Substitutions in an antibody Fv directed at ClpS

The target was the ATP-dependent Clp protease adapter protein ClpS from the PVC group.

Target sequence: MAVVATEQQIAQDPAQTKLRPAKLWHVILLDDDDHTYDYVIEMLMELFAHSMETAFKMAQEVDNDGRVIVDTTTLERAELKRDQIHAYGRDWRLERSKGSMSARIEPTP

Starting Fv, numbered sequentially along each chain: VH: QVQLVQSGAEVKKPGASVKVSCKAFGYTFTDYSIHWVRQAPGQGLEWVGWIHRGSGAANYAQKFQGRVTMTRDTSISTAYMELSRLRSDDTAVYYCARLGDGYSGFLIWGQGTMVTVSS VL: DIQMTQSPSSVSASVGDRVTIACRASESVSSFLNWYQQRPGKAPQLLIYAADNLESGVPSRFSGSGSGTDFTLTINSLQPEDFATYYCQQYNVAPYTFGGGTKLEIK

Co-folded model of the target and the binder:
């Protein structure tokens, strides 16, 4: 089989030669009333390099469903991305906005 | 009232560096990212990169990676673009620009800074 | 990178004419396309964002249409102030590339 199933191929050195794929983690953005679509789209494009189209769809999904998976990656990277969301800051467009949006990480099923 | 005001024209020799400034007025500087766009004489517009409003992280078009550095000083509401190892084909007007609201394009532009690279 | 191709590169027209300018992306940009007007020696000015939304203060004789890869700017009943260069720009995926421009000249 010529297909590599995980991102572990980039990190595979002799110290990391367990050939089984690492469990991946979802980064999940949680809705609130204190941030605009503009804020969410800008954040997702910057932190995750999403296209405008993808970021817009994710903003609609979090608005409609209360949560959205914004990335699926290794545990260490998922933790970094969650922390980056938590550090992104308030939405100046809304006076009631006092801080960042909330995110959590979950292992894939 | 909202405006971006850029530093004056520069003349440089090949191999030198240039640092262009962009000062924001009429809005809270850290609420918007700053993008940089250039235009060679008689030519079209070329996106160079941007610096993020909150973190100050920068992203560059691949063409400029390794030669451009975007920074800012939030205490004076000013963004900077520095381009190194200048070549004659870097001769252009360099603009800073900021997005409008609501998924809009570059609504607010600086007046442009002419950078001339000649032997 | 997404290449943006404008046509025509220049057009000669008279006051009162209707002009259309085409912009084609090398891959889909959904609706995330802007149009700018640039007068000689001036910075570009935003005309239309998200393919078909007029920026505040832009005259209604300007309109945009399209999605995916094919987009059009239309100027109905040209006025003297409309003689300028027009650029499209995709803003779906960085780098946010521009078309090569269309120069609109008085006949």
């Amino acid at each position: 089989m010529a297909v590599v199933a995980t991102e572990q191929q980039i990190a595979q050195d002799p110290a990391q030669t367990k050939l089984r794929p690492a469990k991946l983690w979802h980064v999940i953005l949680l809705d609130d009333d204190d941030h605009t679509y503009d804020y969410v789209i800008e954040m997702l494009m910057e932190l995750f390099a999403h296209s405008m189209e993808t970021a817009f769809k994710m903003a609609q999904e979090v608005d409609n469903d209360g949560r959205v998976i914004v990335d699926t990656t290794t545990l260490e990277r998922a933790e970094l991305k969650r922390d980056q969301i938590h550090a992104y800051g308030r939405d100046w467009r809304l006076e009631r906005s006092k801080g960042s949006m909330s995110a959590r990480i979950e292992p894939t099923p | 009232q909202v405006q971006l005001v850029q530093s004056g024209a520069e003349v440089k020799k090949p191999g030198a560096s240039v640092k262009v400034s962009c000062k924001a007025f009429g809005y809270t500087f850290t609420d918007y990212s700053i993008h940089w766009v250039r235009q060679a004489p008689g030519q079209g517009l070329e996106w160079v990169g941007w610096i993020h409003r909150g973190s100050g992280a920068a992203n560059y078009a691949q063409k400029f990676q390794g030669r451009v550095t975007m920074t800012r000083d939030t205490s004076i509401s000013t963004a900077y673009m520095e381009l190194s190892r200048l070549r004659s084909d870097d001769t252009a007007v360099y603009y800073c620009a900021r997005l409008g609201d609501g998924y809009s394009g570059f609504l607010i532009w600086g007046q442009g800074t002419m950078v001339t690279v000649s032997s | 990178d997404i290449q943006m191709t404008q046509s025509p590169s220049s057009v000669s027209a008279s006051v009162g004419d209707r002009v259309t300018i085409a912009c084609r992306a090398s891959e889909s940009v959904s609706s995330f396309l802007n149009w700018y007007q640039q007068r000689p020696g001036k910075a570009p000015q935003l005309l239309i964002y998200a393919a078909d939304n007029l920026e505040s203060g832009v005259p209604s004789r300007f309109s945009g249409s399209g999605s995916g890869t094919d987009f059009t700017l239309t100027i109905n009943s040209l006025q003297p102030e409309d003689f300028a260069t027009y650029y499209c720009q995709q803003y779906n995926v960085a780098p946010y590339t521009f078309g090569g421009g269309t120069k609109l000249e008085i006949k």

All structures and effects described here were predicted by computation, and none was tested experimentally.

Trial 1. Heavy-chain Y32->W was predicted to reduce binding relative to the template (the best design so far, here the starting Fv). Neither design could be placed reliably on the target, so contacts could not explain the cost of a larger ring in CDR-H1.

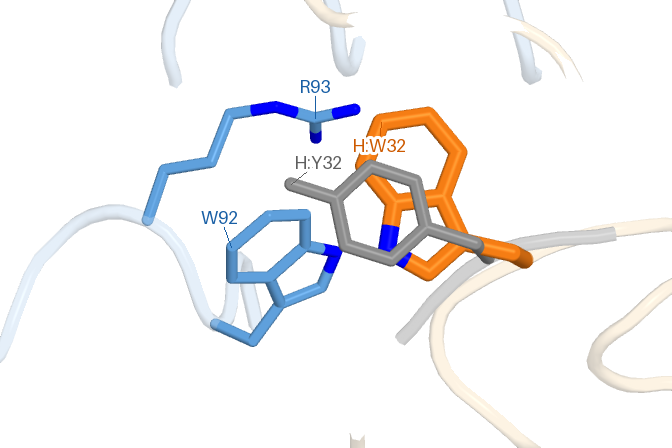
Heavy-chain Y32->W near target W92 and R93, with the old side chain in gray, the new one in orange and target residues in blue. In every panel, a dashed line is a polar contact in that particular model; the text counts only contacts that most of the models share.

Trial 2. The binder was changed by light-chain Y91->W, and impaired binding was predicted. This CDR-L3 variant also lacked a dependable binding mode, leaving the cause unclear.

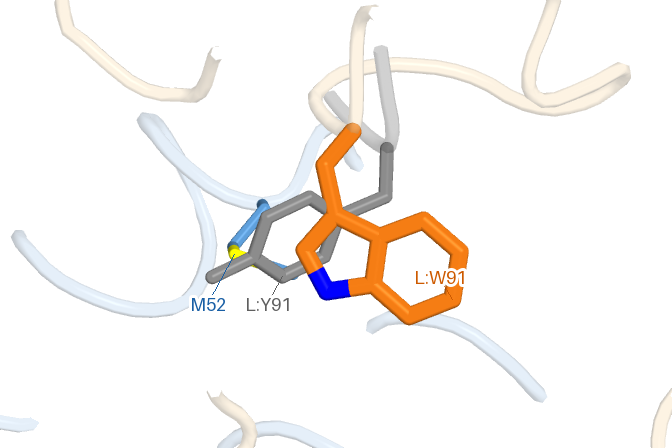
Light-chain Y91->W near target M52.

Trial 3. The modelled effect of heavy-chain Y32->F/R53->G on binding was a reduction. The pair removed a hydroxyl from CDR-H1 and a positive charge from CDR-H2. Placement remained uncertain, and the two effects could not be separated.

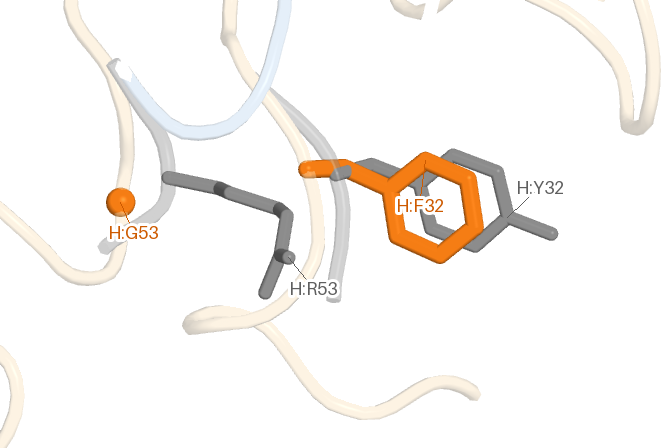
Heavy-chain Y32->F/R53->G, with the old binder laid onto the new pose and no target residue close enough to draw.

Trial 4. Carrying heavy-chain D31->H, the Fv was predicted to bind far more strongly, and it became the template. A well-defined complex emerged, in which the CDR-H1 histidine lay against target W92. An imidazole ring plausibly suited the indole surface better than a carboxylate, which is costly to strip of water.

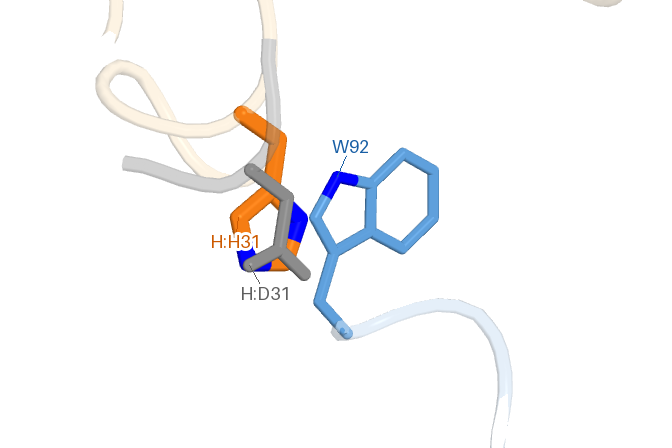
Heavy-chain D31->H near target W92.

Trial 5. Heavy-chain H31->V was predicted to reduce binding sharply. The histidine had rested on target W92, whereas the valine variant had no reliable placement. Merely lacking the original negative charge therefore seemed insufficient, and the histidine's shape or polarity probably mattered.

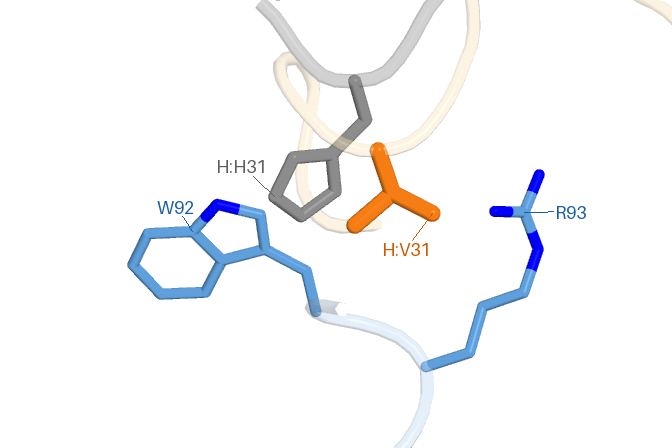
Heavy-chain H31->V near target W92 and R93.

Trial 6. Light-chain Y91->F was introduced, and a predicted enhancement followed, so it was retained. Both rings contacted target M52. Elsewhere, heavy-chain R53 gained contact with target E42, while heavy-chain Y103 lost contact with target F56. Removing the hydroxyl may have suited the nonpolar methionine, although these more distant shifts could also have contributed.

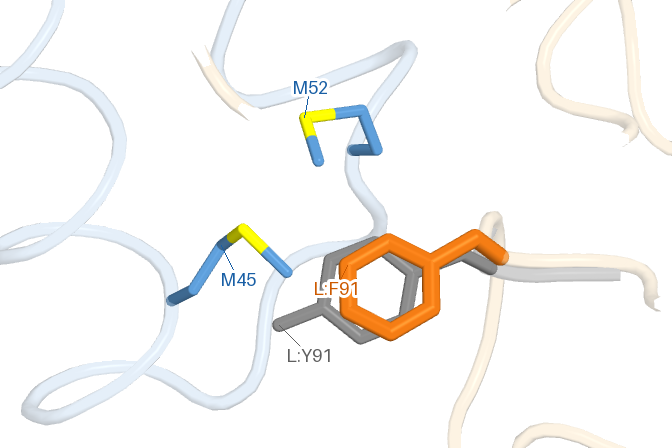
Light-chain Y91->F near target M45 and M52.

Trial 7. The computed effect of light-chain F32->N, judged against the template, was a large reduction in binding. The CDR-L1 phenylalanine had covered target M52 and E53, and with asparagine the binding mode became uncertain. A small polar amide probably could not replace that broad packing surface.

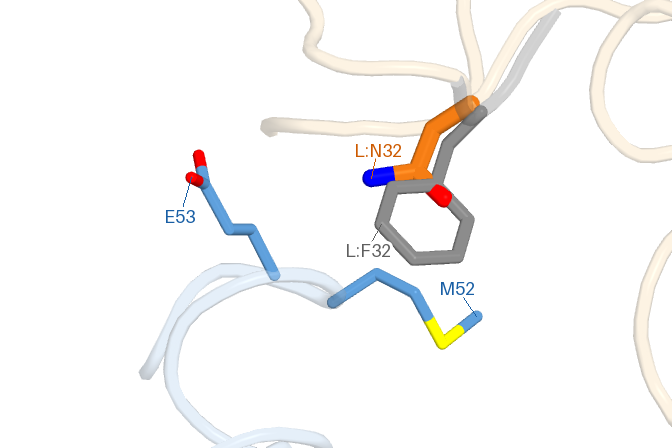
Light-chain F32->N near target M52 and E53, with the variant laid onto the template's pose.

Trial 8. With heavy-chain Y32->Q/light-chain S30->E, the Fv was expected to be a much weaker binder. The tyrosine had contacted target W92 and the serine target E53, but the variant could not be positioned with confidence. Lost aromatic packing and repulsion between glutamates were both plausible causes.

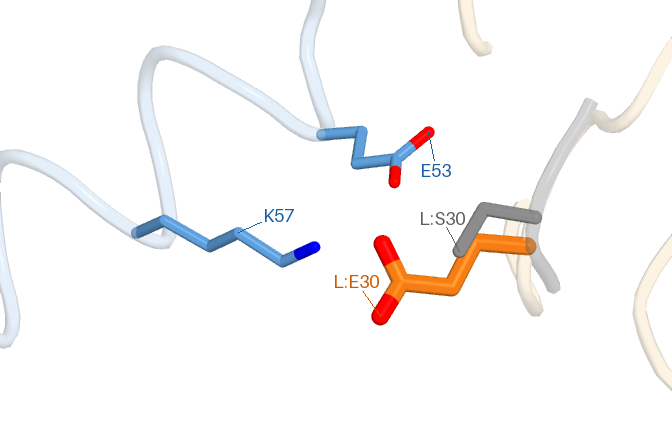
Light-chain S30->E near target E53 and K57.

Trial 9. Light-chain N92->L greatly reduced predicted binding. This CDR-L3 asparagine had hydrogen-bonded through its side chain to the backbone of target M52 and E53, and through its main chain to that of M52. A leucine side chain cannot form hydrogen bonds, which may explain why the variant had no well-defined orientation.

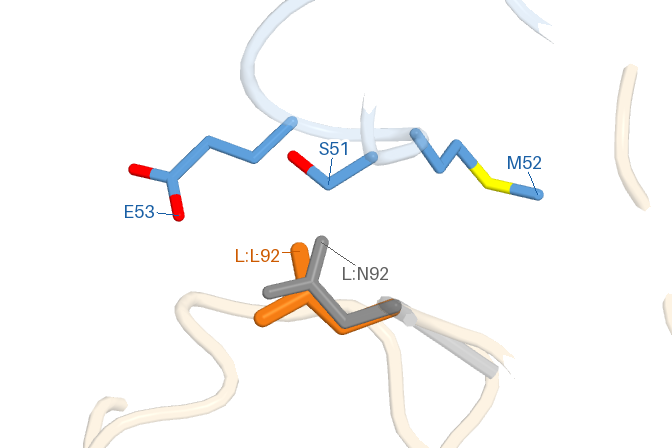
Light-chain N92->L near target S51, M52 and E53.

Trial 10. The binder was changed by heavy-chain Y103->E, and severe impairment was predicted. The CDR-H3 tyrosine had nestled among target D38, I41, E42 and M52, whereas no trustworthy complex was obtained with glutamate. The substitution probably both removed nonpolar packing and brought a negative charge toward acidic residues.

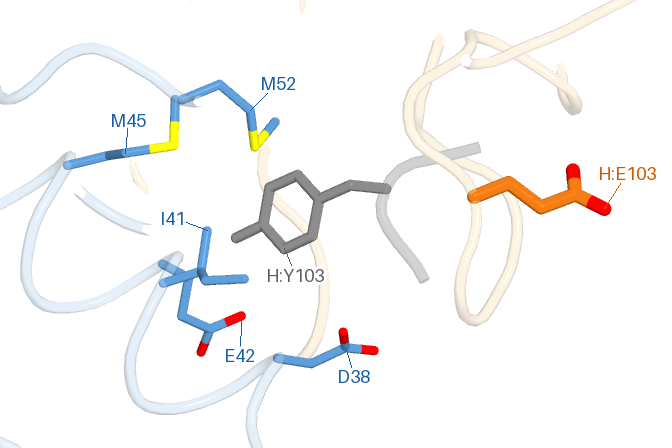
Heavy-chain Y103->E near target D38, I41, E42, M45 and M52, with the variant laid onto the template's pose.

Trial 11. The modelled effect of heavy-chain H31->W/Y32->L was a large loss of binding. Both original rings had lain against target W92, to which the heavy-chain H31 backbone also hydrogen-bonded. The variant's placement was uncertain. Excess bulk at the first position or loss of the ring at the second could have spoiled the fit.

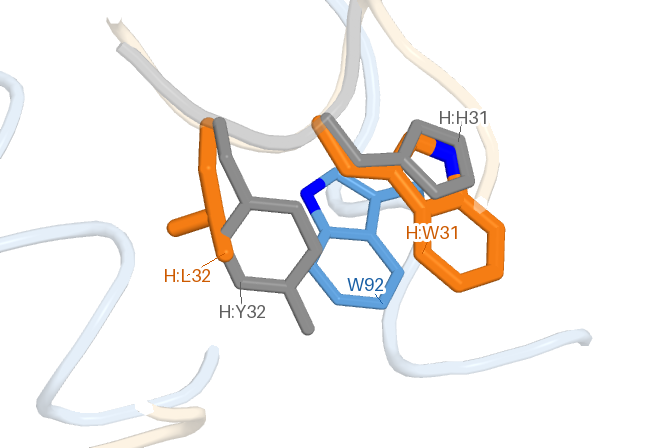
Heavy-chain H31->W/Y32->L near target W92, with the variant laid onto the template's pose.

Trial 12. Carrying light-chain F32->D, the Fv was predicted to bind far more weakly. Packing against target M52 and E53 gave way to an unresolved binding mode. Repulsion from E53 was possible, but neutral asparagine had also fared badly, pointing to the missing ring as the shared cause.

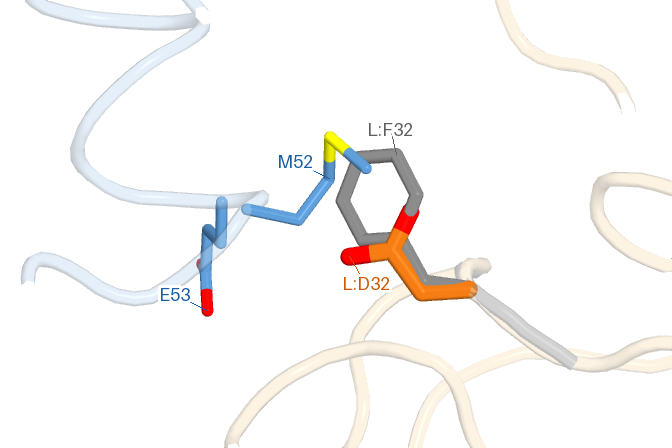
Light-chain F32->D near target M52 and E53, with the variant laid onto the template's pose.

Trial 13. Heavy-chain Y32->I was computed to reduce binding greatly. Isoleucine only grazed target W92, against which tyrosine had packed, and a new contact between light-chain V93 and target S51 did not compensate. The position appeared to need tyrosine's reach and flat shape more than hydrophobicity alone.

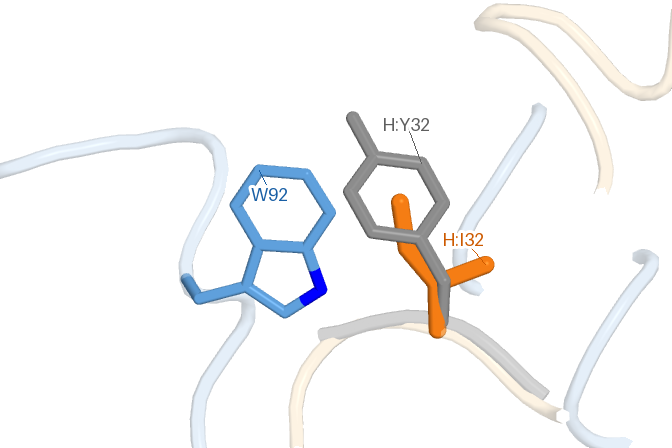
Heavy-chain Y32->I near target W92.

Trial 14. Light-chain S30->D/F32->H was introduced, and a large predicted impairment followed. Histidine kept the contacts with target M52 and E53. Aspartate, like serine, touched E53, but set a negative charge beside it. Light-chain N92 also lost its side-chain hydrogen bond to the target M52 backbone. Repulsion and a smaller, more polar ring may each have contributed.

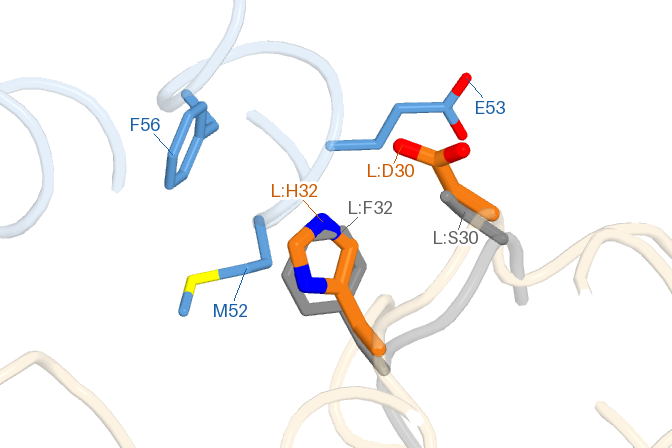
Light-chain S30->D/F32->H near target M52, E53 and F56.

Trial 15. The predicted effect of heavy-chain H52->F on binding was an improvement, and it was carried forward. This CDR-H2 position contacted target E46 both before and after, so the contacts did not explain the gain. Phenylalanine may have fitted the glutamate's aliphatic portion better.

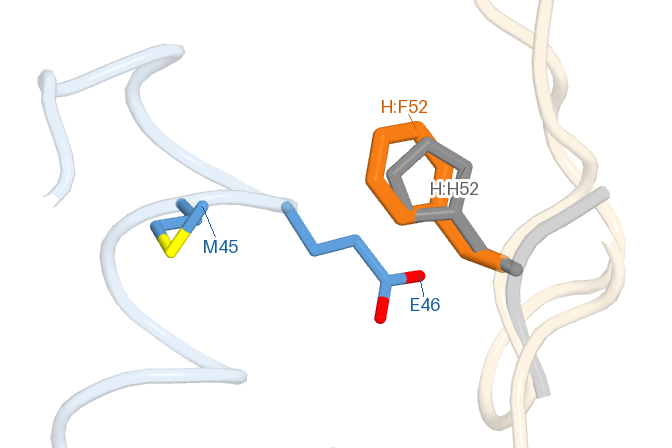
Heavy-chain H52->F near target M45 and E46.

Trial 16. With light-chain S30->K/F32->Y, the Fv was expected to bind much more weakly than the template. Packing against target M52 and E53 persisted, and lysine added a salt bridge to E53, so the contacts left the loss unexplained. Desolvating the lysine or the new hydroxyl might have cost more than the ion pair returned.

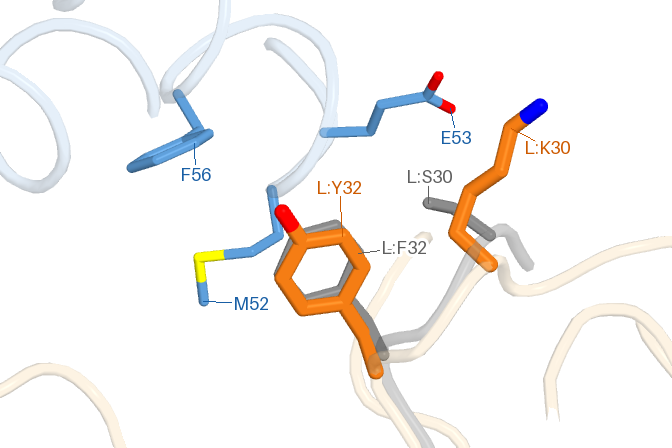
Light-chain S30->K/F32->Y near target M52, E53 and F56.

Trial 17. Heavy-chain G54->Y/light-chain F32->W improved predicted binding, and both substitutions entered the template. Glycine had scarcely reached target E46. Tyrosine packed against target E46, A87 and Y88, hydrogen-bonding through its main chain to E46 and through its hydroxyl to the A87 backbone. Tryptophan kept the contacts with target M52 and E53 and extended to F56, while heavy-chain Y103 gained contact with target Y37. Either larger side chain could have supplied the benefit.

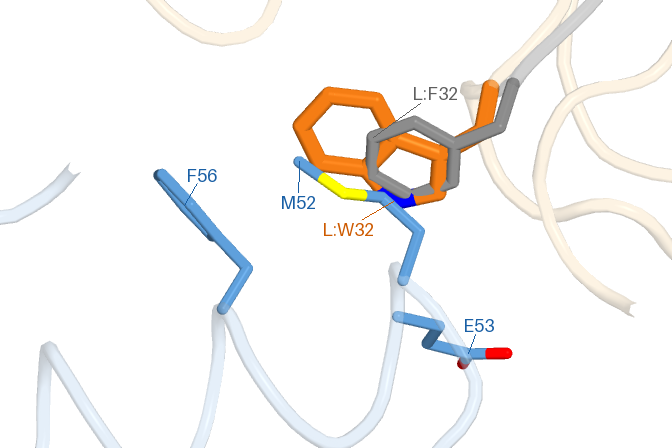
Light-chain F32->W near target M52, E53 and F56.

Trial 18. The binder was changed by heavy-chain R53->Y, and binding was predicted to suffer greatly. Arginine had formed a salt bridge with target E42 and leaned on Y88, whereas tyrosine touched and hydrogen-bonded to E42 alone. Heavy-chain Y54 lost its packing against target A87, and heavy-chain S55 its backbone hydrogen bond to target E46. Light-chain F91 regained contact with target M52, and heavy-chain D101 no longer lay near the like charge of target D38. The lost ion pair and loosened CDR-H2 probably outweighed these gains.

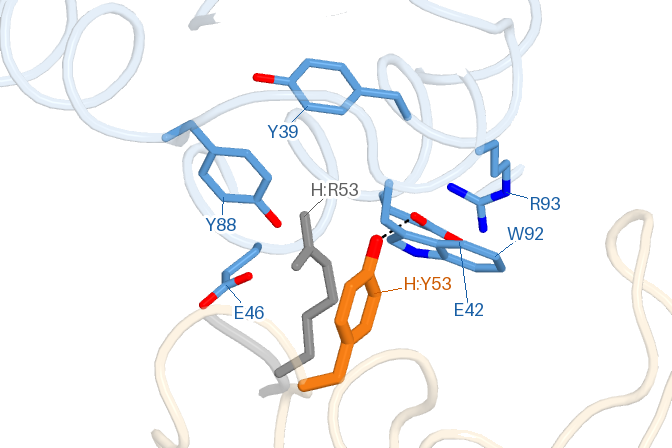
Heavy-chain R53->Y near target Y39, E42, E46, Y88, W92 and R93.

The best design overall was that of trial 17, carrying heavy-chain D31->H/H52->F/G54->Y and light-chain F32->W/Y91->F. It was predicted to bind far better than the starting Fv, and its interface was modelled with confidence.

Final sequence: VH: QVQLVQSGAEVKKPGASVKVSCKAFGYTFTHYSIHWVRQAPGQGLEWVGWIFRYSGAANYAQKFQGRVTMTRDTSISTAYMELSRLRSDDTAVYYCARLGDGYSGFLIWGQGTMVTVSS VL: DIQMTQSPSSVSASVGDRVTIACRASESVSSWLNWYQQRPGKAPQLLIYAADNLESGVPSRFSGSGSGTDFTLTINSLQPEDFATYYCQQFNVAPYTFGGGTKLEIK

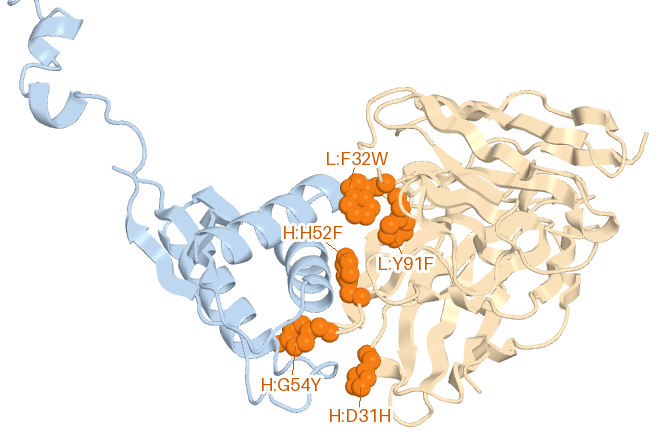
The final complex, with the target in pale blue, the binder in pale orange and side chains that differ from the start as orange spheres.

Taken together, the predictions favored aromatic packing supported by well-placed polar groups. Target W92, in a loop, was best met by heavy-chain H31 and Y32. The helical surface bearing target Y37, D38, I41, M52 and F56 accommodated heavy-chain Y103. Around target M52, the preferred light-chain residues were phenylalanine at 91, a backbone-binding asparagine at 92, and phenylalanine or tryptophan at 32, although tryptophan was tested only alongside heavy-chain Y54.

Acidic target E42 was best paired with the positive charge of heavy-chain R53, and target E46 with the rings of heavy-chain F52 and Y54 and the hydrogen bonds of S55. Heavy-chain D101 formed a salt bridge with target R93, and the heavy-chain G102 backbone bonded to target D38, but these positions, like S55, were never varied.

The predictions disfavored replacing the interface rings with aliphatic, small polar or acidic side chains, and removing the polar groups of heavy-chain R53 or light-chain N92. Size alone was no guide, since tryptophan at heavy-chain 32 or light-chain 91 lowered the starting Fv's predicted binding. Serine remained the safer choice at light-chain 30, where charges of either sign fared poorly, though always in combination with another substitution.